The target is a PRC-barrel domain-containing protein from a Caldilineaceae bacterium.

Target sequence: MDGTTPQVATGRLMESGQLPLQADRTPLLVRRGMRLLTNDGSFVGFVAAVVTAVDTPAVTHLLLTRHCPHPQYQMVPVELIAVVTGLQIQLRVGQPVIDALPPWQNGGQ

Starting minibinder sequence: SYLFEDDRIDPDFEEFVAEFEHVVVEDNGFRIYILRSKINPNRVLVIIFREGRVSIHVLTKEEGGIRARILMSNSKPPSLARLRRLIRAELLEQ

Co-folded model of the target and the binder:
């Protein structure tokens, strides 16, 4: 067995983190409080936290908070990010994809 | 072209996916499959196809939160046989 220790715990919640680098691109930082926009510019919610893998500091998901009767959270894969400018993250996709994303349930605390 | 050039979906894969409770969405060149595990209702697999690349994430709802595992990230697509084996391993076999 060449992999040694299996890693089962990923998805640490952080206030900020770097998006995965593509080749020689400048690292992009994402953080709590940034606005998420659909590809047509519609506002969908805020970054509540970022999720990083245990074995690398790269962000894998954004935790999106959306306001309904209660706050709802969804895991947004970073593959869906088109551009990060200032305090905004524009996604490559629209509302139907966002609505289909798996929800995150805040555990019993 | 937008139709079936780099994002063609093998009918055998669609038939395989239909065996699972699932959602498929297409938008802006993305095709995203969200499949639920038959043996663990708290586990879903998210498969993201875009521009000839694939990402595969496993999300498991647990007490206190959700766990995410990345099987592939913006990677060259595996063979369909391997893709089906990965899906079976995560959603049927643990």
């Amino acid at each position: 067995m060449d992999g040694t220790t299996p890693q089962v715990a990923t998805g640490r919640l952080m206030e900020s983190g770097q998006l995965p680098l593509q080749a020689d691109r400048t690292p992009l930082l994402v953080r709590r409080g940034m606005r998420l926009l659909t590809n047509d510019g519609s506002f969908v919610g805020f970054v509540a936290a970022v999720v990083t893998a245990v074995d690398t500091p790269a962000v894998t998901h954004l935790l999106l908070t959306r306001h309904c009767p209660h706050p709802q959270y969804q895991m947004v894969p970073v593959e869906l990010i088109a551009v990060v400018t200032g305090l905004q993250i524009q996604l490559r996709v629209g509302q139907p994809v966002i609505d289909a994303l798996p929800p995150w349930q805040n555990g019993g605390q | 072209s937008y139709l079936f050039e780099d994002d063609r979906i093998d009918p055998d894969f669609e038939e395989f996916v239909a065996e699972f409770e699932h959602v498929v969405v297409e938008d802006n060149g993305f095709r995203i499959y969200i499949l639920r595990s038959k043996i663990n209702p708290n586990r879903v697999l998210v498969i993201i196809f875009r521009e000839g690349r694939v990402s595969i994430h496993v999300l498991t709802k647990e007490e206190g939160g959700i766990r995410a595992r990345i099987l592939m990230s913006n990677s060259k697509p595996p063979s369909l046989a391997r893709l089906r084996r990965l899906i079976r391993a995560e959603l049927l076999e643990q």

All structures and outcomes here are computed predictions, and none has been confirmed by experiment.

## Mutant 1: V25L

V25, on the binder's first strand, rests against V97 in a target helix. Substituting leucine is expected to help, and this mutant becomes the working design. L25 touches the same valine, while farther away the binder's A68 and I70 gain contact with target H61. The longer side chain may adjust how the binder sits, but its own contacts don't explain the gain.

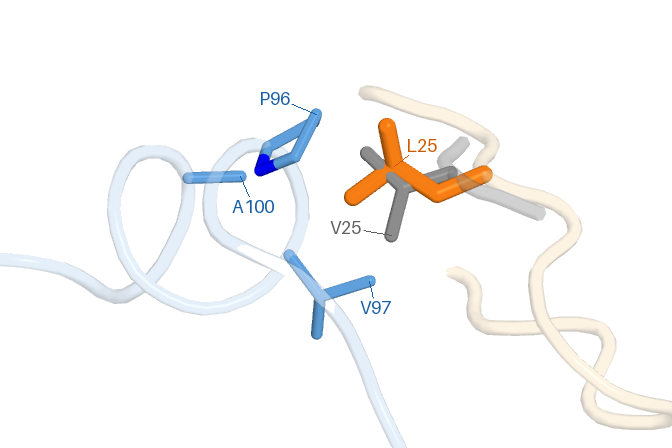
V25L near target P96, V97 and A100, with the old side chain gray, the new one orange and target residues blue. Dashes in these pictures mark polar contacts in a single prediction; the text counts only contacts that most of the models share.

## Mutant 2: I70V

On the binder's fifth strand, I70 lies against target T60 and H61. Trimming it to valine is expected to help, so V70 is carried forward. It keeps T60 and lets go of H61, and binder S73 gains a hydrogen bond to target E79. Valine retains the beta branching that suits a strand, and its smaller size may let this segment settle more comfortably.

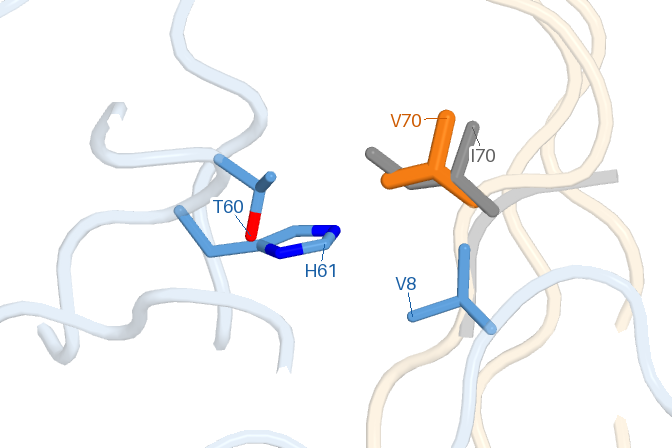
I70V beside target V8, T60 and H61.

## Mutant 3: K61Q

K61, on the binder's fourth strand, hydrogen bonds to the backbone of target P103. Glutamine here is expected to hurt, and lysine stays. Q61 turns instead to target Q105, touching it and bonding to its backbone. Lysine's long, charged side chain may be the better match for the backbone of this loop.

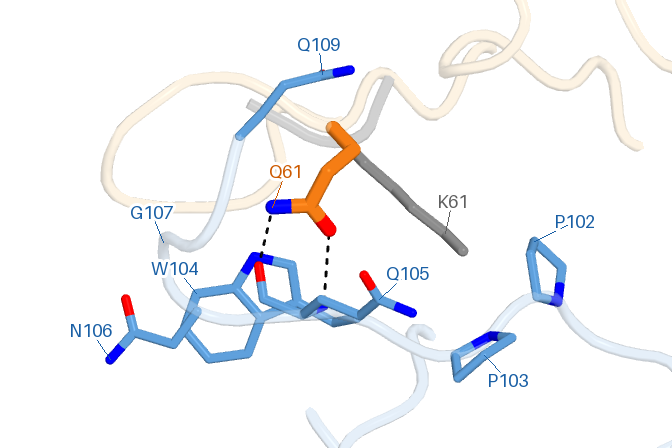
K61Q with the target stretch around P103, W104 and Q105.

## Mutant 4: L59I

Also on the fourth strand, binder L59 contacts target M75 and P102. The switch to isoleucine is expected to help and joins the working design. Both contacts persist, and binder E62 gains a backbone hydrogen bond with target W104. Beta branching plausibly steadies the strand while preserving its hydrophobic surface.

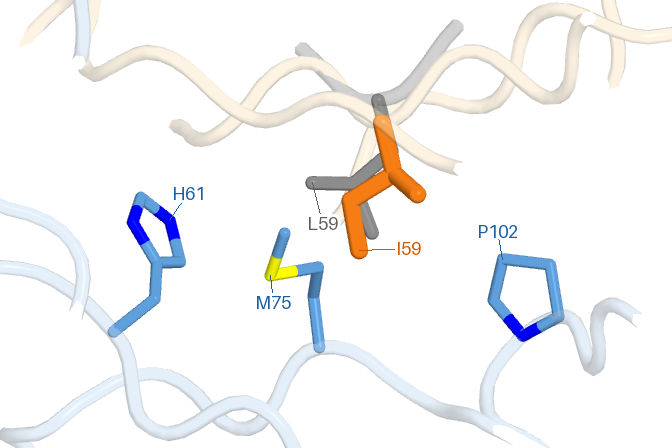
L59I among target H61, M75 and P102.

## Mutant 5: L25V

Binder L25 now touches target P96 and V97, and this substitution restores the original valine. No real change is expected, so leucine remains. Valine reaches both partners, and binder I34 picks up target L101. Leucine's earlier advantage seems to fade once V70 and I59 are present.

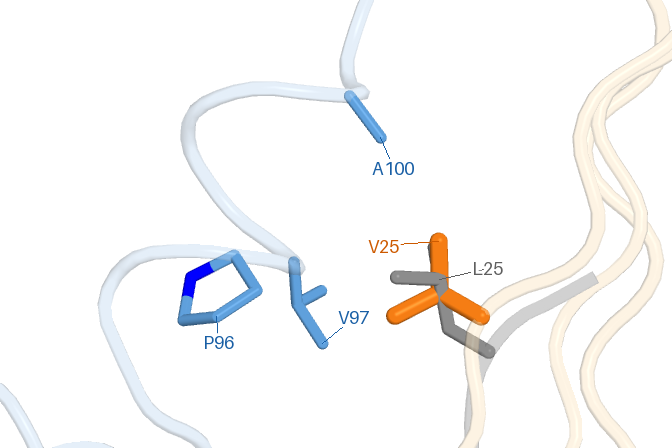
L25V next to target P96, V97 and A100.

## Mutant 6: R69K

R69, on the binder's fifth strand, leans on T10 in a target loop. Lysine is expected to make little difference and is not adopted. It only grazes target A9 and H61, and binder V46 loses target L101. The contact with T10 appears dispensable.

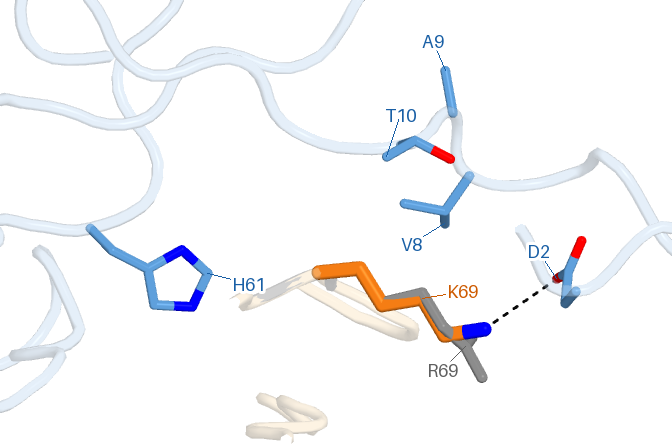
R69K with target A9, T10 and H61 among its neighbours.

## Mutant 7: L25F

This substitution puts an aromatic ring where binder L25 meets target P96 and V97. It is expected to neither help nor hurt, and the working design keeps leucine. F25 contacts target V93 and V97, while binder V23 and I32 gain hydrophobic contacts. However, binder D27 and N28 lose their hydrogen bonds to the target backbone at G94 and R92, so the gains and losses may cancel.

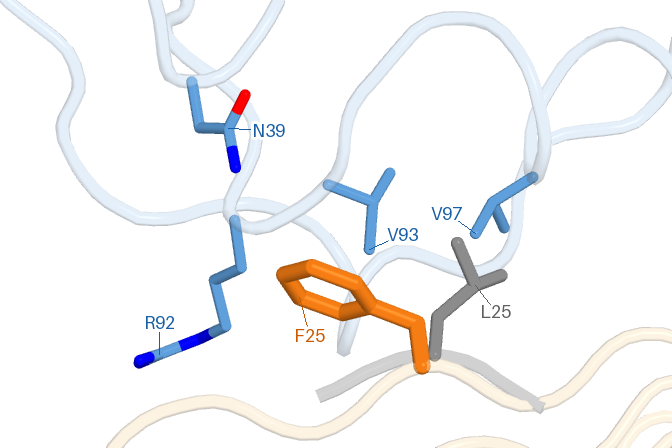
L25F near target N39, R92, V93 and V97, with the old binder laid onto the new pose.

## Mutant 8: L25W

Tryptophan, larger still, replaces the same binder leucine beside target P96 and V97. The expected effect is neutral, and it is not carried forward. W25 spreads across target N39, V93, G94 and V97 and hydrogen bonds to the backbone of R92. Binder D27 and N28 again lose their bonds to the target backbone, suggesting that a big ring trades one set of interactions for another.

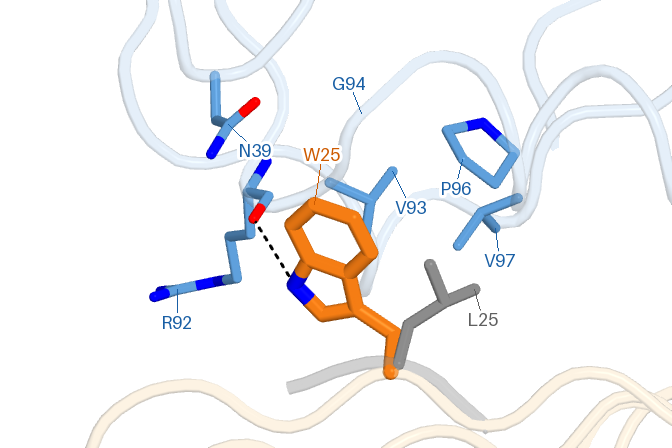
L25W near target N39, R92, V93, G94 and V97, with the old binder superimposed on the new pose.

## Mutant 9: R50Q

R50, on the binder's third strand, sits close to another positive charge, target R92. Replacing it with neutral glutamine is expected to hurt, so arginine stays. Q50 makes only faint contact with target E79 and R92. Hydrophobic contacts shuffle elsewhere, and binder D27 loses both target V93 and its hydrogen bond to G94. That rearrangement may outweigh any relief from repulsion, though similar losses are tolerated in the aromatic mutants, so the cause is unclear.

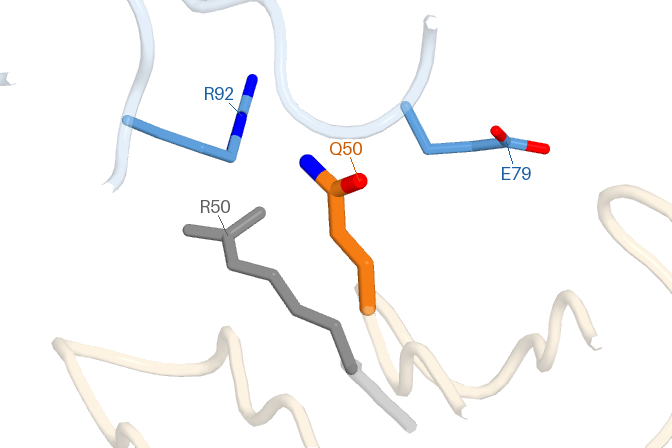
R50Q facing target E79 and R92.

## Mutant 10: G65S

G65, on the binder's fifth strand, just brushes target W104. With serine, predicted binding is essentially unchanged, and glycine is retained. S65 forms a backbone hydrogen bond with W104, but the bond between binder S73 and target E79 disappears, perhaps offsetting it.

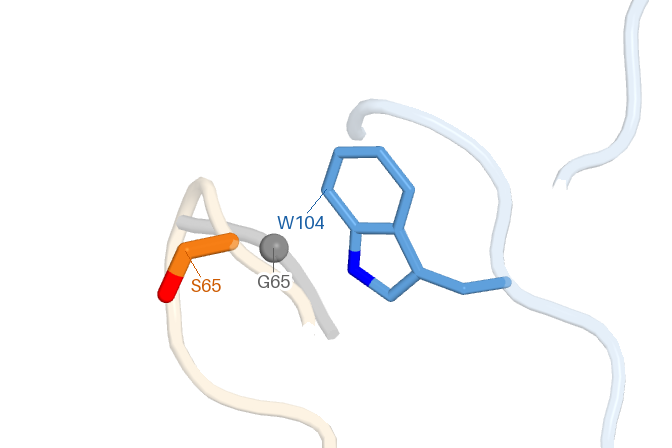
G65S beside target W104.

## Mutant 11: R67Q

Binder R67, on the fifth strand, lies against V8 in a target loop. Glutamine is expected to leave things as they are, and is not kept. It skims target T10 and M75, so the contact with V8 probably contributes little.

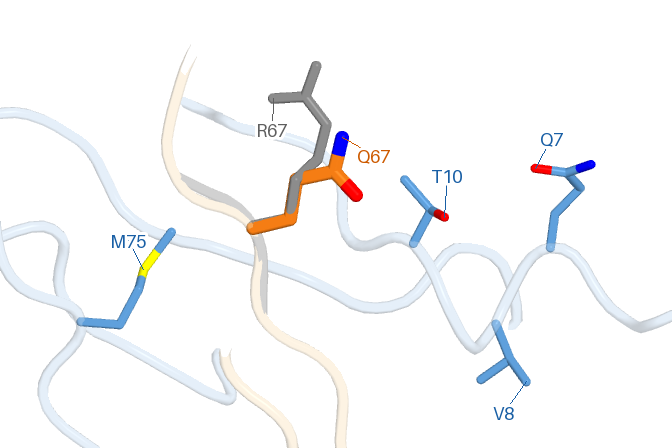
R67Q with target Q7, V8, T10 and M75.

## Mutant 12: A68I

The methyl group of A68, on the binder's fifth strand, nestles against target H61 and M75. Isoleucine is expected to hurt badly, and alanine stays. I68 keeps those partners and also reaches target V51 and A53, but the binder shifts. Its L25, I32 and V46 lose target P96, V97 and L101, respectively. The site seems too tight for the extra bulk, so local contacts come at the expense of the wider fit.

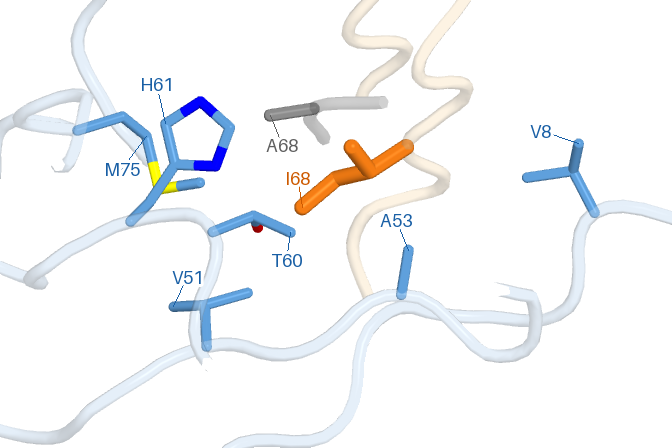
A68I among target V51, A53, H61 and M75.

## Mutant 13: R67Y

Tyrosine takes the place of binder R67, the residue resting on target V8. Little change is expected, leaving the working design as it is. The ring makes only glancing contact with target M75 and apparently finds no useful surface to cover.

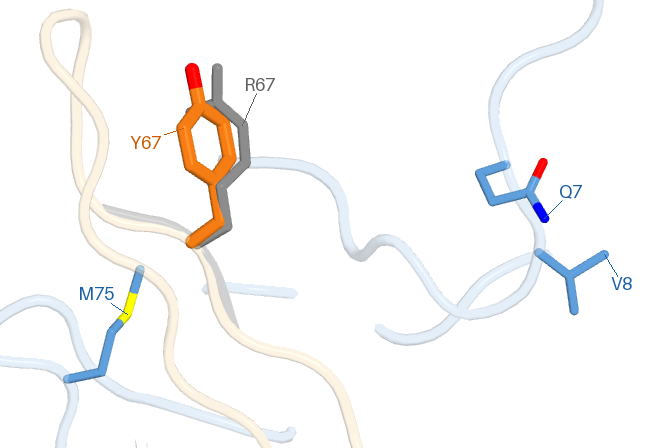
R67Y near target Q7, V8 and M75.

## Mutant 14: R69Y

Here tyrosine replaces binder R69, which contacts target T10. This is expected to be an even swap, and arginine remains. Y69 lies along target V8, A9 and T10. That loop is near the start of the target chain and may be too flexible for broader contact to pay off.

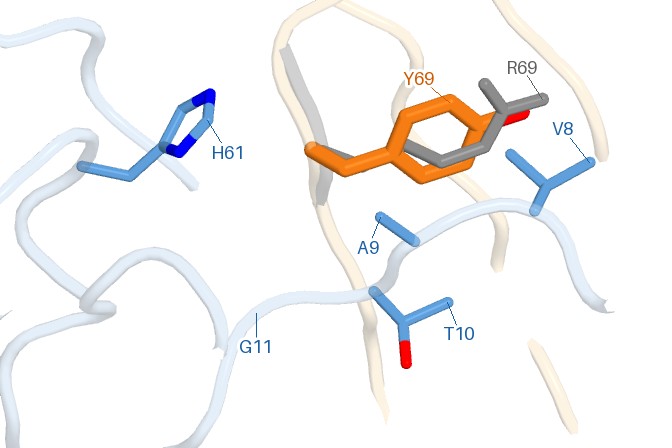
R69Y alongside target V8, A9, T10, G11 and H61.

## Mutant 15: R67L

This mutant exchanges binder R67, beside target V8, for hydrophobic leucine. It is expected to hurt a great deal and is dropped. The binder can't be placed reliably on the target, so there are no trustworthy new contacts to explain the result. Loss of charge alone is an unlikely cause, since glutamine and tyrosine are tolerated.

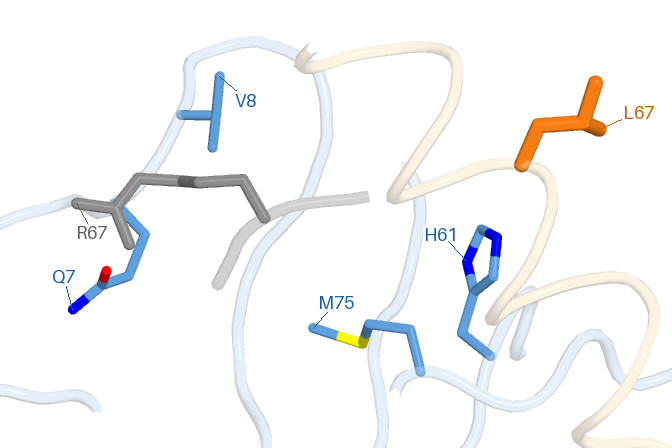
R67L near target Q7, V8, H61 and M75, with the mutant laid onto the earlier design's pose.

## Mutant 16: R67E

Glutamate reverses the charge where binder R67 meets target V8. No appreciable effect is expected, and the substitution is left out. Like glutamine, E67 only lightly meets target T10 and M75, further suggesting that this position needs no positive charge.

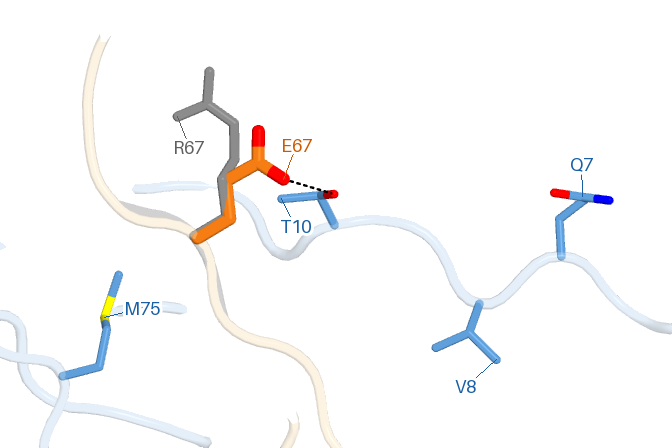
R67E with target Q7, V8, T10 and M75.

## The resulting design

The best design overall is mutant 4, which carries V25L, I70V and L59I. Together these are expected to help greatly relative to the start, and the interface is predicted with confidence.

Final sequence: SYLFEDDRIDPDFEEFVAEFEHVVLEDNGFRIYILRSKINPNRVLVIIFREGRVSIHVITKEEGGIRARVLMSNSKPPSLARLRRLIRAELLEQ

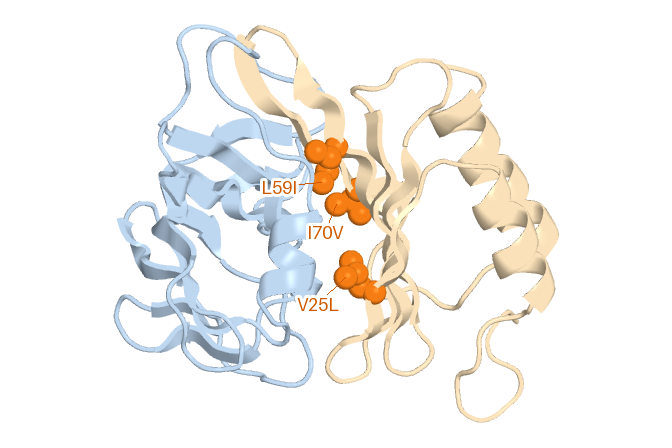
The whole final complex, with the target pale blue, the binder pale orange and the side chains from V25L, L59I and I70V as orange spheres.

## What this target wants from a binder

The predictions favor a largely hydrophobic sheet face. Binder L25, F30, I32 and I34 cover the target patch around L80, V93, V97 and A100. Binder V44, V46, I48, I59 and I66 continue across target M75, P77, L101, P102 and W104. Compact side chains do well near the target's strands: isoleucine over leucine at binder position 59, valine over isoleucine at 70, and alanine far ahead of isoleucine at 68. Position 25 accepts hydrophobic residues of several sizes, with no net gain from aromatics.

Hydrogen bonds complete the modelled interface. Binder D27 and N28 engage the target backbone at G94 and R92, binder S55, H57 and S73 converge on target E79, and binder K61 and E62 hold target P103 and W104. Of these binder positions, only 61 is tested directly, and there lysine is favored over glutamine.

The predictions argue against adding bulk at binder position 68, placing leucine at 67, or changing R50 to glutamine just because a like charge is nearby. The other substitutions tried at 65, 67 and 69 are tolerated but bring no expected benefit, even when they touch more of the target.